# Reshaping a nanobody against a DUF5640 protein

The target was a DUF5640 domain-containing protein from Bacilli, and the sequence used may represent just one domain of it. The modelled site lay mostly on β-strands rich in aromatic and other hydrophobic side chains, bordered by loops and a helical stretch. The binder was a 112-residue nanobody.

Target sequence: MSCFAFFTIFLLTACGASTQDNLQSQKWNVVATNGEAYTASFGQDTITFTFAGISMGFSYSIDGDVLTMERQDSDEGPISFNIEKNSDEYTFTAQTEDVKDQYGDLTLSEAK

Starting nanobody: EVQLVESGGGLVQAGGSLRLSCVASGITLRNSILAWYRQPPGNERDWVATIYGMLNGYADSVKGRFTVSRDNAKNTLYLQMNSLEPEDTATYYCWDSTGDIWGQGTLVTVSS

Co-folded model of the target and the binder:
Amino acid sequence: MSCFAFFTIFLLTACGASTQDNLQSQKWNVVATNGEAYTASFGQDTITFTFAGISMGFSYSIDGDVLTMERQDSDEGPISFNIEKNSDEYTFTAQTEDVKDQYGDLTLSEAK
Amino acid sequence: EVQLVESGGGLVQAGGSLRLSCVASGITLRNSILAWYRQPPGNERDWVATIYGMLNGYADSVKGRFTVSRDNAKNTLYLQMNSLEPEDTATYYCWDSTGDIWGQGTLVTVSS
């Protein structure tokens, strides 16, 4: 029955899984407090950021309200952000001053 | 006046490493497209690496051996060069998109 299947699907979408599903559903315009801007696409286990024909993939995971990502071609440590949803936007707030200095806080809005 | 100053060049044996720096004054490197170029003796200036925020890219000839990075707090762009080869001998220049400006260059000589 459609009601039971629909109800079961909602029960299987936990908060972390629901956030990742929403991020994966579309492309995002990303603006950093540093002034940088990107387009972001969330795959199964990789975020691809793009600007001016340059693209780079980061492995990522979401645990609760924390996004952690890593550069795949570097020995730098993980990069972590706190996730907050505000209306139709996401804010990724850098967890450390080092991450904030290098990458800024990120605001994601729907790409048209 | 906007200025870029490269440093860290010198003479090194093949297989060795050098770290180049490019310090900006008069502008903030944050949110710029930054690049390293090199000019081998008697040759044209060749692209080496580019960085913009979280994104970077490399020429095939240096991929895996060179790493571009930046420190926004020090307004400085870096090029870490490992496993140097005699063909890497060149004057290395940094370039900034915001001002469309170049540094004076720093000479790297790799002896066999």
């Amino acid at each position: 029955m459609s009601c039971f299947a629909f109800f079961t699907i909602f029960l299987l979408t936990a908060c972390g899984a629901s956030t990742q599903d929403n991020l994966q559903s579309q492309k995002w315009n990303v603006v950093a407090t540093n002034g940088e801007a990107y387009t972001a696409s969330f795959g199964q286990d990789t975020i691809t950021f793009t600007f001016a024909g340059i693209s780079m993939g980061f492995s990522y995971s979401i645990d609760g309200d924390v996004l952690t990502m890593e550069r795949q071609d570097s020995d730098e440590g993980p990069i972590s952000f706190n996730i907050e949803k505000n209306s139709d936007e996401y804010t990724f707030t850098a967890q450390t001053e080092d991450v904030k200095d290098q990458y800024g806080d990120l605001t994601l809005s729907e790409a048209k | 006046e906007v200025q870029l100053v490269e440093s860290g060049g010198g003479l090194v044996q093949a297989g060795g490493s050098l770290r180049l720096s490019c310090v900006a004054s008069g502008i903030t490197l944050r949110n710029s497209i930054l690049a390293w170029y090199r000019q081998p003796p008697g040759n044209e200036r060749d692209w080496v690496a580019t960085i913009y925020g979280m994104l970077n890219g490399y020429a095939d000839s240096v991929k895996g051996r060179f790493t571009v990075s930046r420190d926004n707090a020090k307004n400085t762009l870096y090029l870490q060069m490992n496993s140097l080869e005699p063909e890497d001998t060149a004057t290395y220049y940094c370039w900034d998109s915001t001002g469309d400006i170049w540094g004076q260059g720093t000479l790297v000589t790799v002896s066999s």

Every structure and outcome here came from computation, not from an assay. Each round altered the best design so far, called the template, and was compared with it. All replacements were in the nanobody. Numbering runs sequentially along each chain and follows no antibody scheme.

## Round 1: Tyr52→Val + Asn56→Ser

In the nanobody's CDR2 loop, Tyr52 lay against the target's Glu36, Tyr38 and Phe51 and hydrogen-bonded to the backbone of its Ala37. Asn56 touched the target's Met56. The double replacement was predicted to bind far more weakly, with no reliable pose. Valine lacks tyrosine's ring and hydroxyl, a likely cause, although serine's share could not be separated.

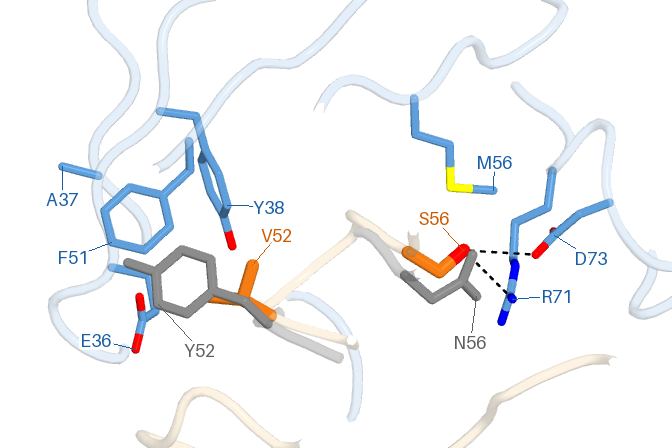
Tyr52→Val + Asn56→Ser near the target's Glu36, Tyr38, Phe51 and Met56, with old side chains gray, new ones orange and target residues blue. Only one of the repeated predictions is pictured each time, with dashes for its possible hydrogen bonds; only those that persist from model to model count as bonds in the text.

## Round 2: Leu55→Pro

Leu55 of CDR2 nestled among the target's Tyr38, Phe49, Thr50, Phe51 and Ile54. Proline came out far behind in the prediction, and its placement was uncertain. Its compact ring probably could not fill this largely hydrophobic patch, and may also have distorted the loop.

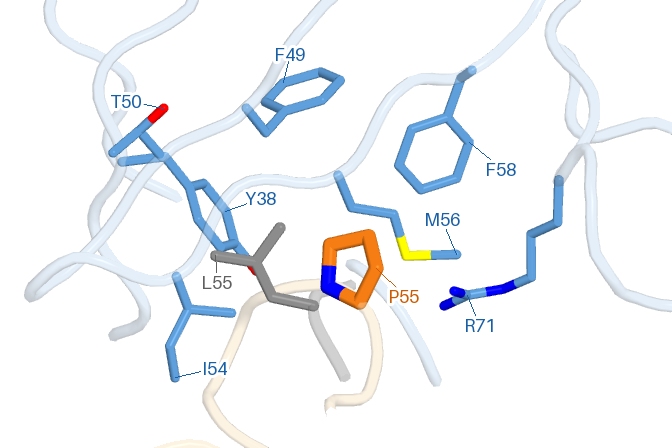
Leu55→Pro laid onto the earlier pose, beside the target's Tyr38, Phe49 and Ile54.

## Round 3: Tyr52→Trp

Tryptophan alone replaced the tyrosine that met the target's Glu36, Ala37, Tyr38 and Phe51. Predicted binding was much worse, and no convincing complex emerged. Aromatic character was apparently not enough: the larger indole may have fitted poorly, and it lacks tyrosine's hydroxyl.

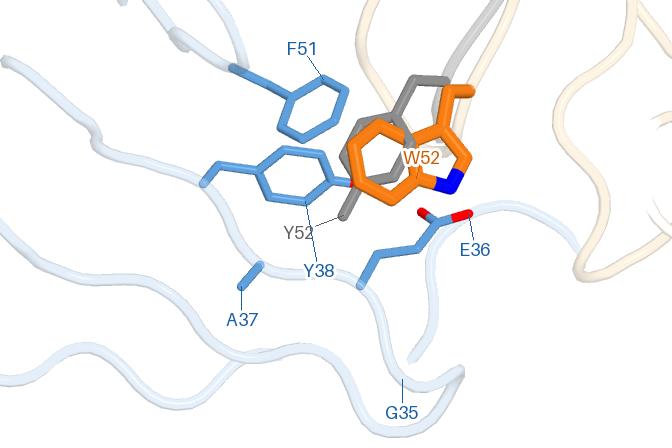
Tyr52→Trp beside the target's Glu36, Ala37, Tyr38 and Phe51.

## Round 4: Met54→Asp + Asn56→Tyr

Met54 of CDR2 packed against the target's Tyr38, Phe49, Phe58 and Tyr103, with backbone hydrogen bonds to its Tyr38 and Arg71. Asn56 rested on the target's Met56. The pair was computed to be highly unfavorable and gave no dependable pose. Burying a carboxylate among aromatic rings is costly, which made aspartate the likelier cause, though neither change was tested alone.

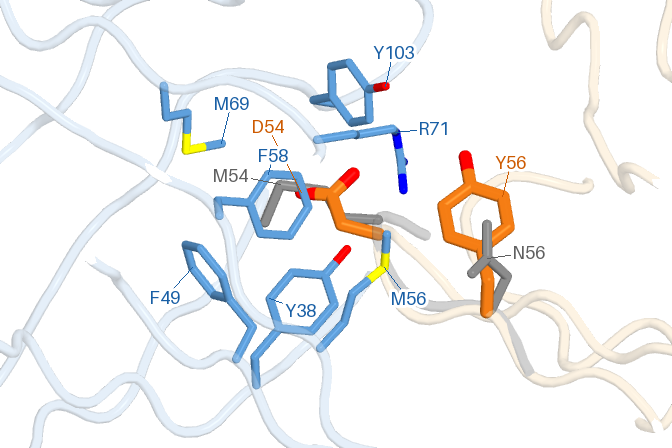
Met54→Asp + Asn56→Tyr laid onto the earlier pose, near the target's Tyr38, Phe49, Met56 and Phe58.

## Round 5: Asn31→Gln

Asn31, in CDR1, touched the target's Gly35 and shared a backbone hydrogen bond with its Glu36. Glutamine left predicted binding about the same, so the template stayed. Both contacts survived, suggesting that side-chain length mattered little to them. Elsewhere, the nanobody's Arg70 lost a backbone hydrogen bond to the target's Gln102.

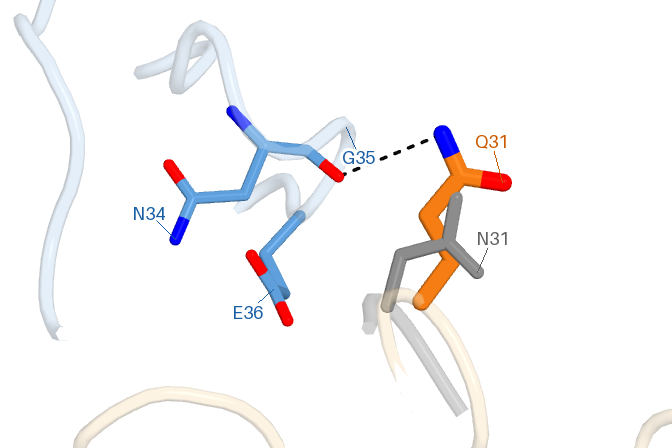
Asn31→Gln beside the target's Asn34, Gly35 and Glu36.

## Round 6: Asn31→Ser

The same asparagine, next to the target's Gly35 and Glu36, was shortened to serine. The prediction was essentially level, and serine was not retained. It preserved both the packing and the backbone hydrogen bond, so the amide seemed dispensable.

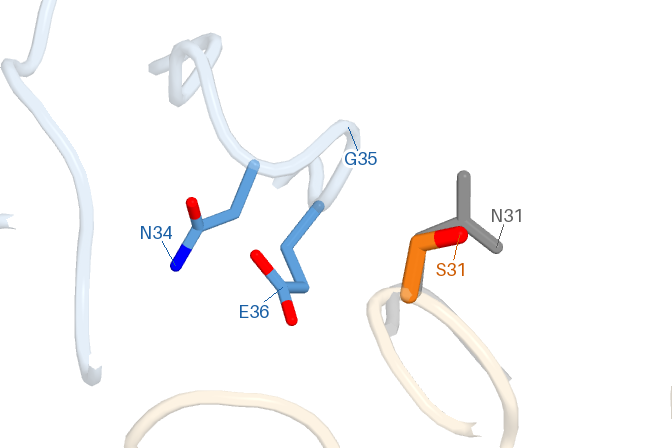
Asn31→Ser with the target's Asn34, Gly35 and Glu36.

## Round 7: Leu55→Gln

Glutamine took the place of the leucine lodged against the target's Tyr38, Phe49, Phe51 and Ile54. This variant was predicted to bind much more weakly and could not be placed reliably. Glutamine is near leucine in size, but its amide needs hydrogen-bond partners that this greasy patch probably could not supply.

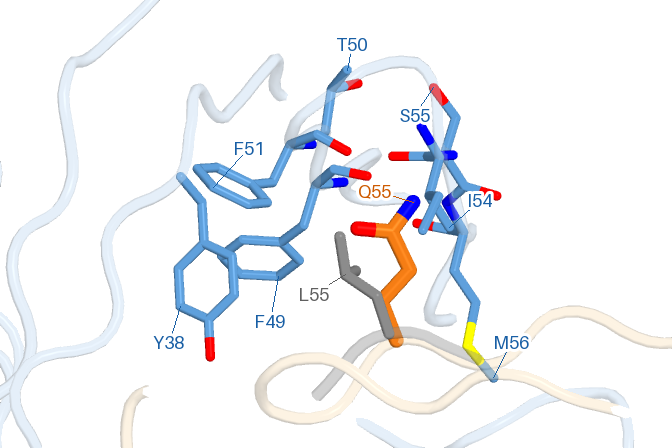
Leu55→Gln laid onto the earlier pose, among the target's Tyr38, Phe49, Phe51 and Ile54.

## Round 8: Asn31→His + Leu55→Asn

These replacements combined the position beside the target's Gly35 and Glu36 with the leucine on its hydrophobic patch. Together they fell far behind in the prediction, leaving the pose unresolved. Given rounds 5 to 7, another polar amide at position 55 was a more plausible cause than the histidine.

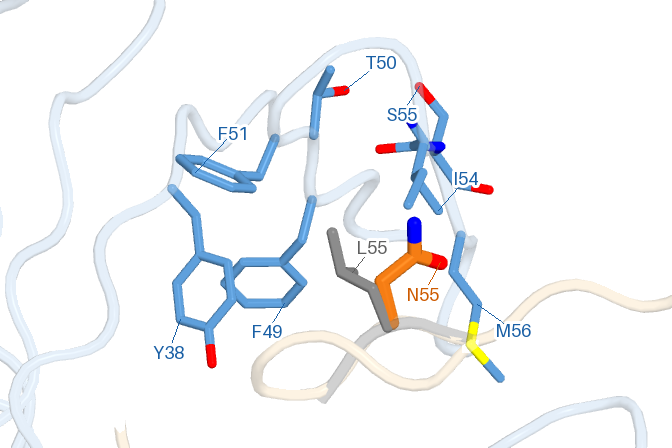
Leu55→Asn laid onto the earlier pose, near the target's Tyr38, Phe49, Phe51 and Ile54.

## Round 9: Asn56→Leu

The nanobody's Asn56, which touched only the target's Met56, became leucine. Predicted binding hardly moved, and the template was unchanged. Leucine reached the target's Arg71 as well as Met56, but extra hydrophobic contact here apparently offered little.

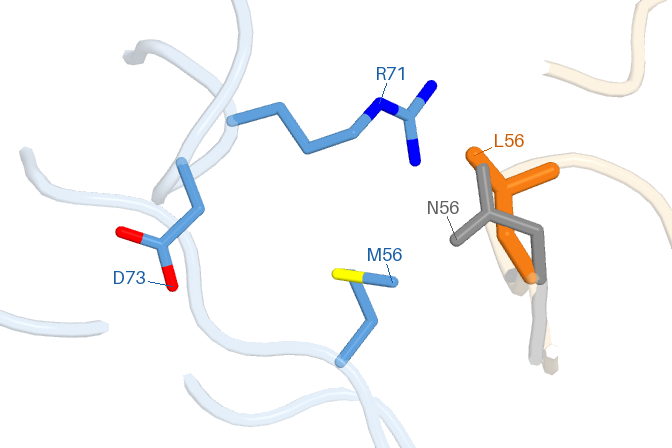
Asn56→Leu near the target's Met56, Arg71 and Asp73.

## Round 10: Gly53→Arg

Gly53 of CDR2 only grazed the target's Glu36 and Tyr38. With arginine, the nanobody was predicted to bind far worse and had no trustworthy pose. The nearby glutamate might seem an inviting partner, but there may have been no room for arginine, or the loop may have needed a backbone shape that glycine adopts easily.

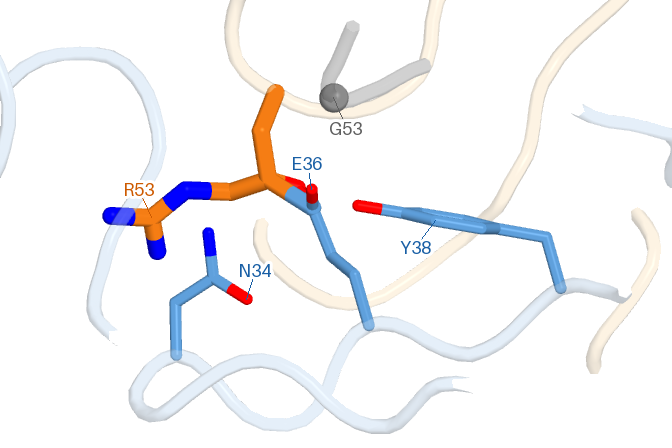
Gly53→Arg beside the target's Asn34, Glu36 and Tyr38.

## Round 11: Tyr52→Leu + Gly53→Tyr

Both residues faced the target's Glu36 and Tyr38, and Tyr52 also engaged its Ala37 and Phe51. The combination was computed to be strongly unfavorable, with no credible placement. Moving the ring one position along probably combined two problems: lost tyrosine contacts and bulk where glycine had been.

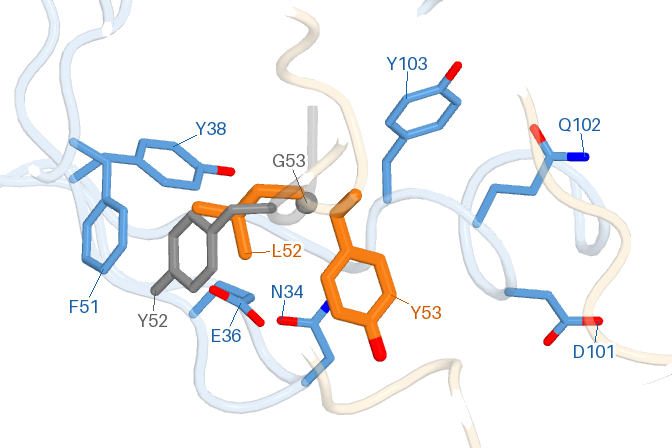
Tyr52→Leu + Gly53→Tyr near the target's Glu36, Tyr38 and Phe51.

## Round 12: Asn31→Pro + Asn56→His

Asn31 contacted the target's Gly35 and Glu36, and Asn56 its Met56. The variant came out roughly even in the prediction and was set aside. Proline touched both former neighbors but lost the backbone hydrogen bond. Histidine kept the Met56 contact while packing against and hydrogen-bonding to the target's Arg71. The nanobody's Met54 lost its own bond to Arg71 but reached the target's Leu106, so gains and losses may have cancelled.

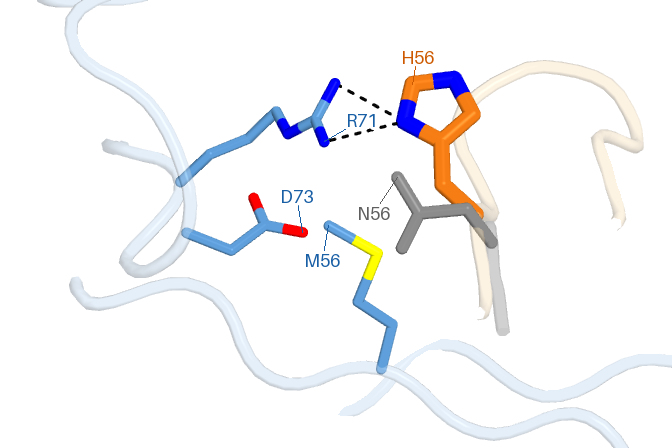
Asn56→His beside the target's Met56, Arg71 and Asp73.

## Round 13: Asn31→Gly

Glycine removed the side chain from the position facing the target's Gly35 and Glu36. This design was predicted to bind more tightly and became the template.

Gly31 merely brushed the target's Asn34 and Glu36, while the nanobody's Met54 gained contacts with the target's Met69, Phe81 and Leu106. Leu55 lost touch with the target's Ile54, and the nanobody's Arg70 lost its salt bridge to Glu36. The local contacts did not explain the gain. Perhaps glycine's flexibility let CDR2 settle differently, in a way the other residues tried at 31 had not.

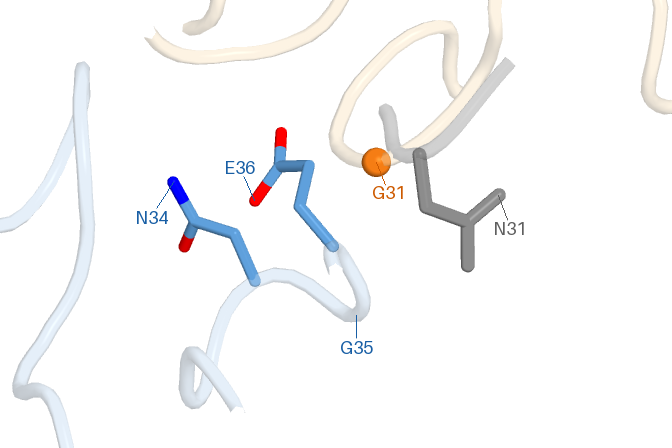
Asn31→Gly next to the target's Asn34, Gly35 and Glu36.

## Round 14: Met54→Leu + Asn56→Arg

Met54 now sat in a pocket formed by the target's Tyr38, Phe49, Phe58, Met69, Phe81, Tyr103 and Leu106, and Asn56 still touched its Met56. The pair came out ahead in the prediction and was carried forward with Gly31.

Leu54 kept the backbone hydrogen bonds and most of the packing, losing Phe81 and Leu106. Arg56 packed against the target's Met56 and Arg71, formed a salt bridge with its Glu76 and hydrogen-bonded to its Tyr103. Elsewhere, the nanobody's Ala73 gained a backbone hydrogen bond to the target's Asp101, which also drew near the like-charged nanobody Asp71. Leu55 lost contact with the target's Thr50 and Met56.

Arg56's new polar contacts may have outweighed repulsion from Arg71, or leucine may have suited the pocket better. Neither replacement was isolated.

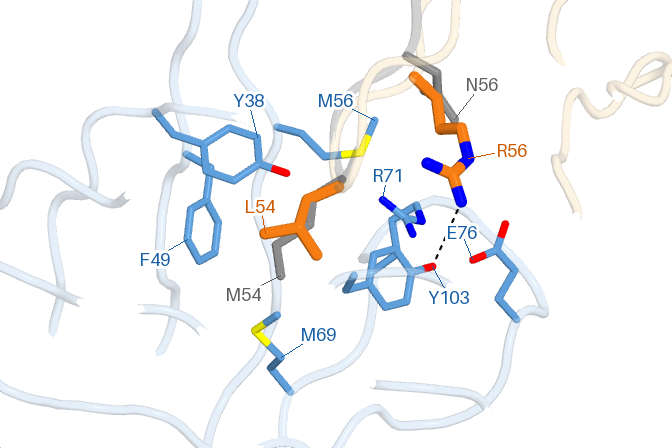
Met54→Leu + Asn56→Arg among the target's Tyr38, Phe49, Arg71, Glu76 and Tyr103.

## Round 15: Gly31→Ala + Tyr52→Glu

Gly31 lightly touched the target's Asn34 and Glu36, while Tyr52 held its contacts with Glu36, Ala37, Tyr38 and Phe51. Much weaker binding was predicted, without a well-defined complex. Glutamate removed the ring and would put negative charge near Glu36, which probably mattered more than alanine's added methyl group.

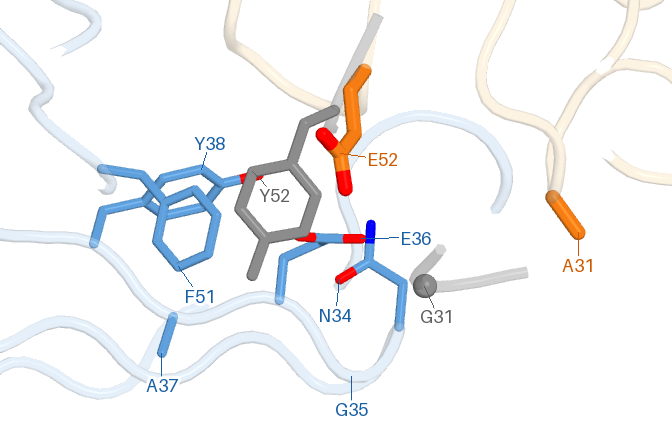
Gly31→Ala + Tyr52→Glu near the target's Asn34, Glu36, Tyr38 and Phe51.

## Round 16: Ile51→Leu + Leu54→Tyr

Ile51 of CDR2 made no persistent target contact, whereas Leu54 occupied the hydrophobic pocket. The variant was predicted to bind worse and was dropped. It adopted a different pose, in which Tyr54 touched the target's Arg71, Asp98 and Gln102, with a hydrogen bond to Asp98 and a backbone one to Tyr103. Leu51 remained out of steady contact. Tyrosine was probably too bulky for the pocket, although an indirect effect of Leu51 was possible.

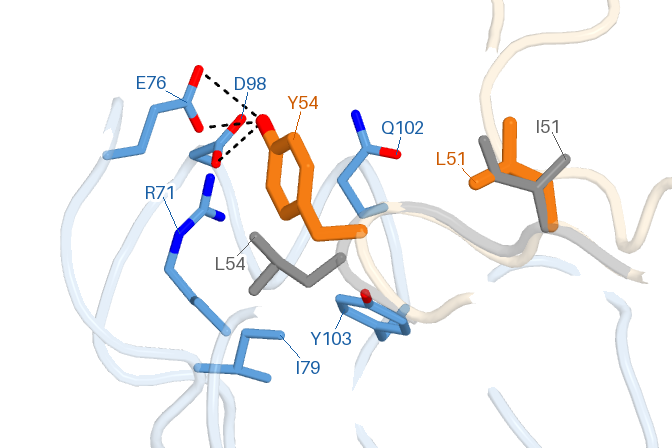
Ile51→Leu + Leu54→Tyr with the old binder laid onto the new pose, near the target's Arg71, Asp98, Gln102 and Tyr103.

## Round 17: Arg30→Lys + Gly57→Asp

In the template, Arg30 of CDR1 touched the target's Asn34 and formed a salt bridge with its Asp101. Gly57 of CDR2 had no lasting contact. The replacements were computed to be favorable, and both entered the template.

Lys30 kept the Asn34 contact but not the salt bridge. Asp57 packed against the target's Ile54, and the nanobody's Leu55 regained contact with that residue. Better packing there, or a less flexible CDR2, may have helped, but the credit could not be divided between the replacements.

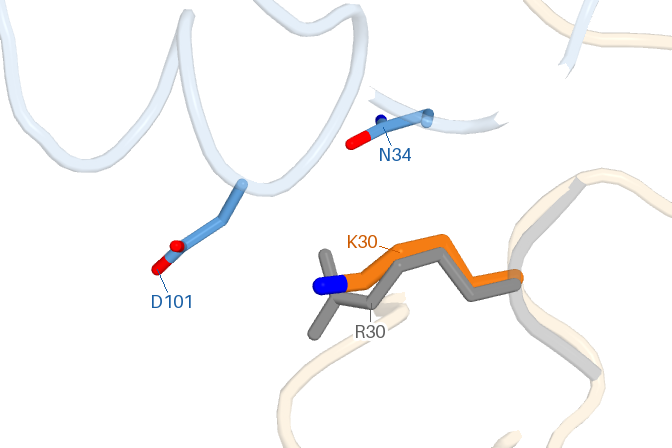
Arg30→Lys beside the target's Asn34 and Asp101.

## Round 18: Gly31→Ser + Tyr52→Leu

Gly31 skimmed the target's Asn34 and Glu36, and Tyr52 lay against its Glu36, Tyr38 and Phe51. This pair finished far behind in the prediction, with no secure pose. Serine had been tolerated in round 6, so the larger cost probably came from losing tyrosine's ring and its hydrogen bond to the target's Ala37.

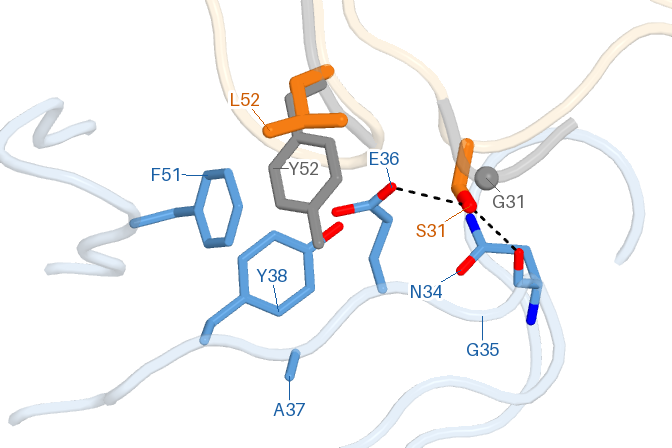
Gly31→Ser + Tyr52→Leu near the target's Asn34, Glu36, Ala37, Tyr38 and Phe51.

## The final design

The best design was the round 17 template, carrying Arg30→Lys + Asn31→Gly + Met54→Leu + Asn56→Arg + Gly57→Asp. It was predicted to bind far better than the starting nanobody, and its interface was modelled with confidence.

Final nanobody: EVQLVESGGGLVQAGGSLRLSCVASGITLKGSILAWYRQPPGNERDWVATIYGLLRDYADSVKGRFTVSRDNAKNTLYLQMNSLEPEDTATYYCWDSTGDIWGQGTLVTVSS

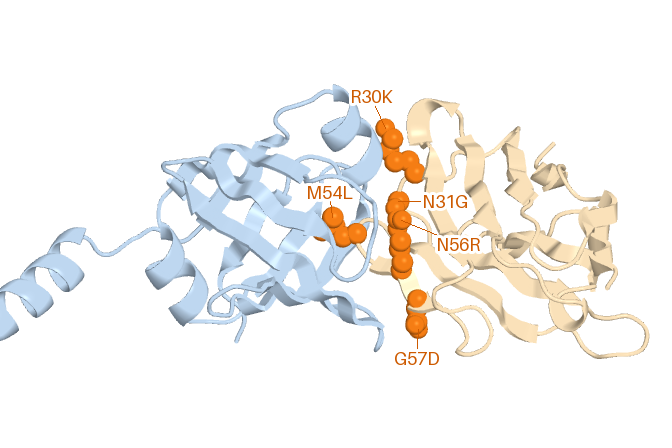
The whole final complex, with the target pale blue, the nanobody pale orange and side chains that differ from the start as orange spheres.

## What this target wants from a binder

The predictions favored an interface carried by CDR2. Position 52 preferred tyrosine, lying against the target's Glu36, Tyr38 and Phe51 and bonding to its Ala37 backbone. Position 53 fared best as glycine. Position 54 suited leucine or methionine in the pocket lined by the target's Tyr38, Phe49, Phe58, Met69 and Tyr103. Position 55 favored leucine against the target's Tyr38, Phe49, Phe51 and Ile54.

The edges were more tolerant. Glycine was favored at 31, the only replacement to improve the prediction by itself. Arg56, reaching the target's Glu76, and Lys30 and Asp57 each arrived as part of a favorable pair. The nanobody's framework residues Arg70 and Asn72 added hydrogen bonds around the target's Asp101 and Gln102, but were never varied.

The predictions argued against replacing Tyr52, adding bulk at 53, putting aspartate or tyrosine at 54, and placing proline or a polar amide at 55. Several of those warnings came from paired replacements, and all remain untested at the bench.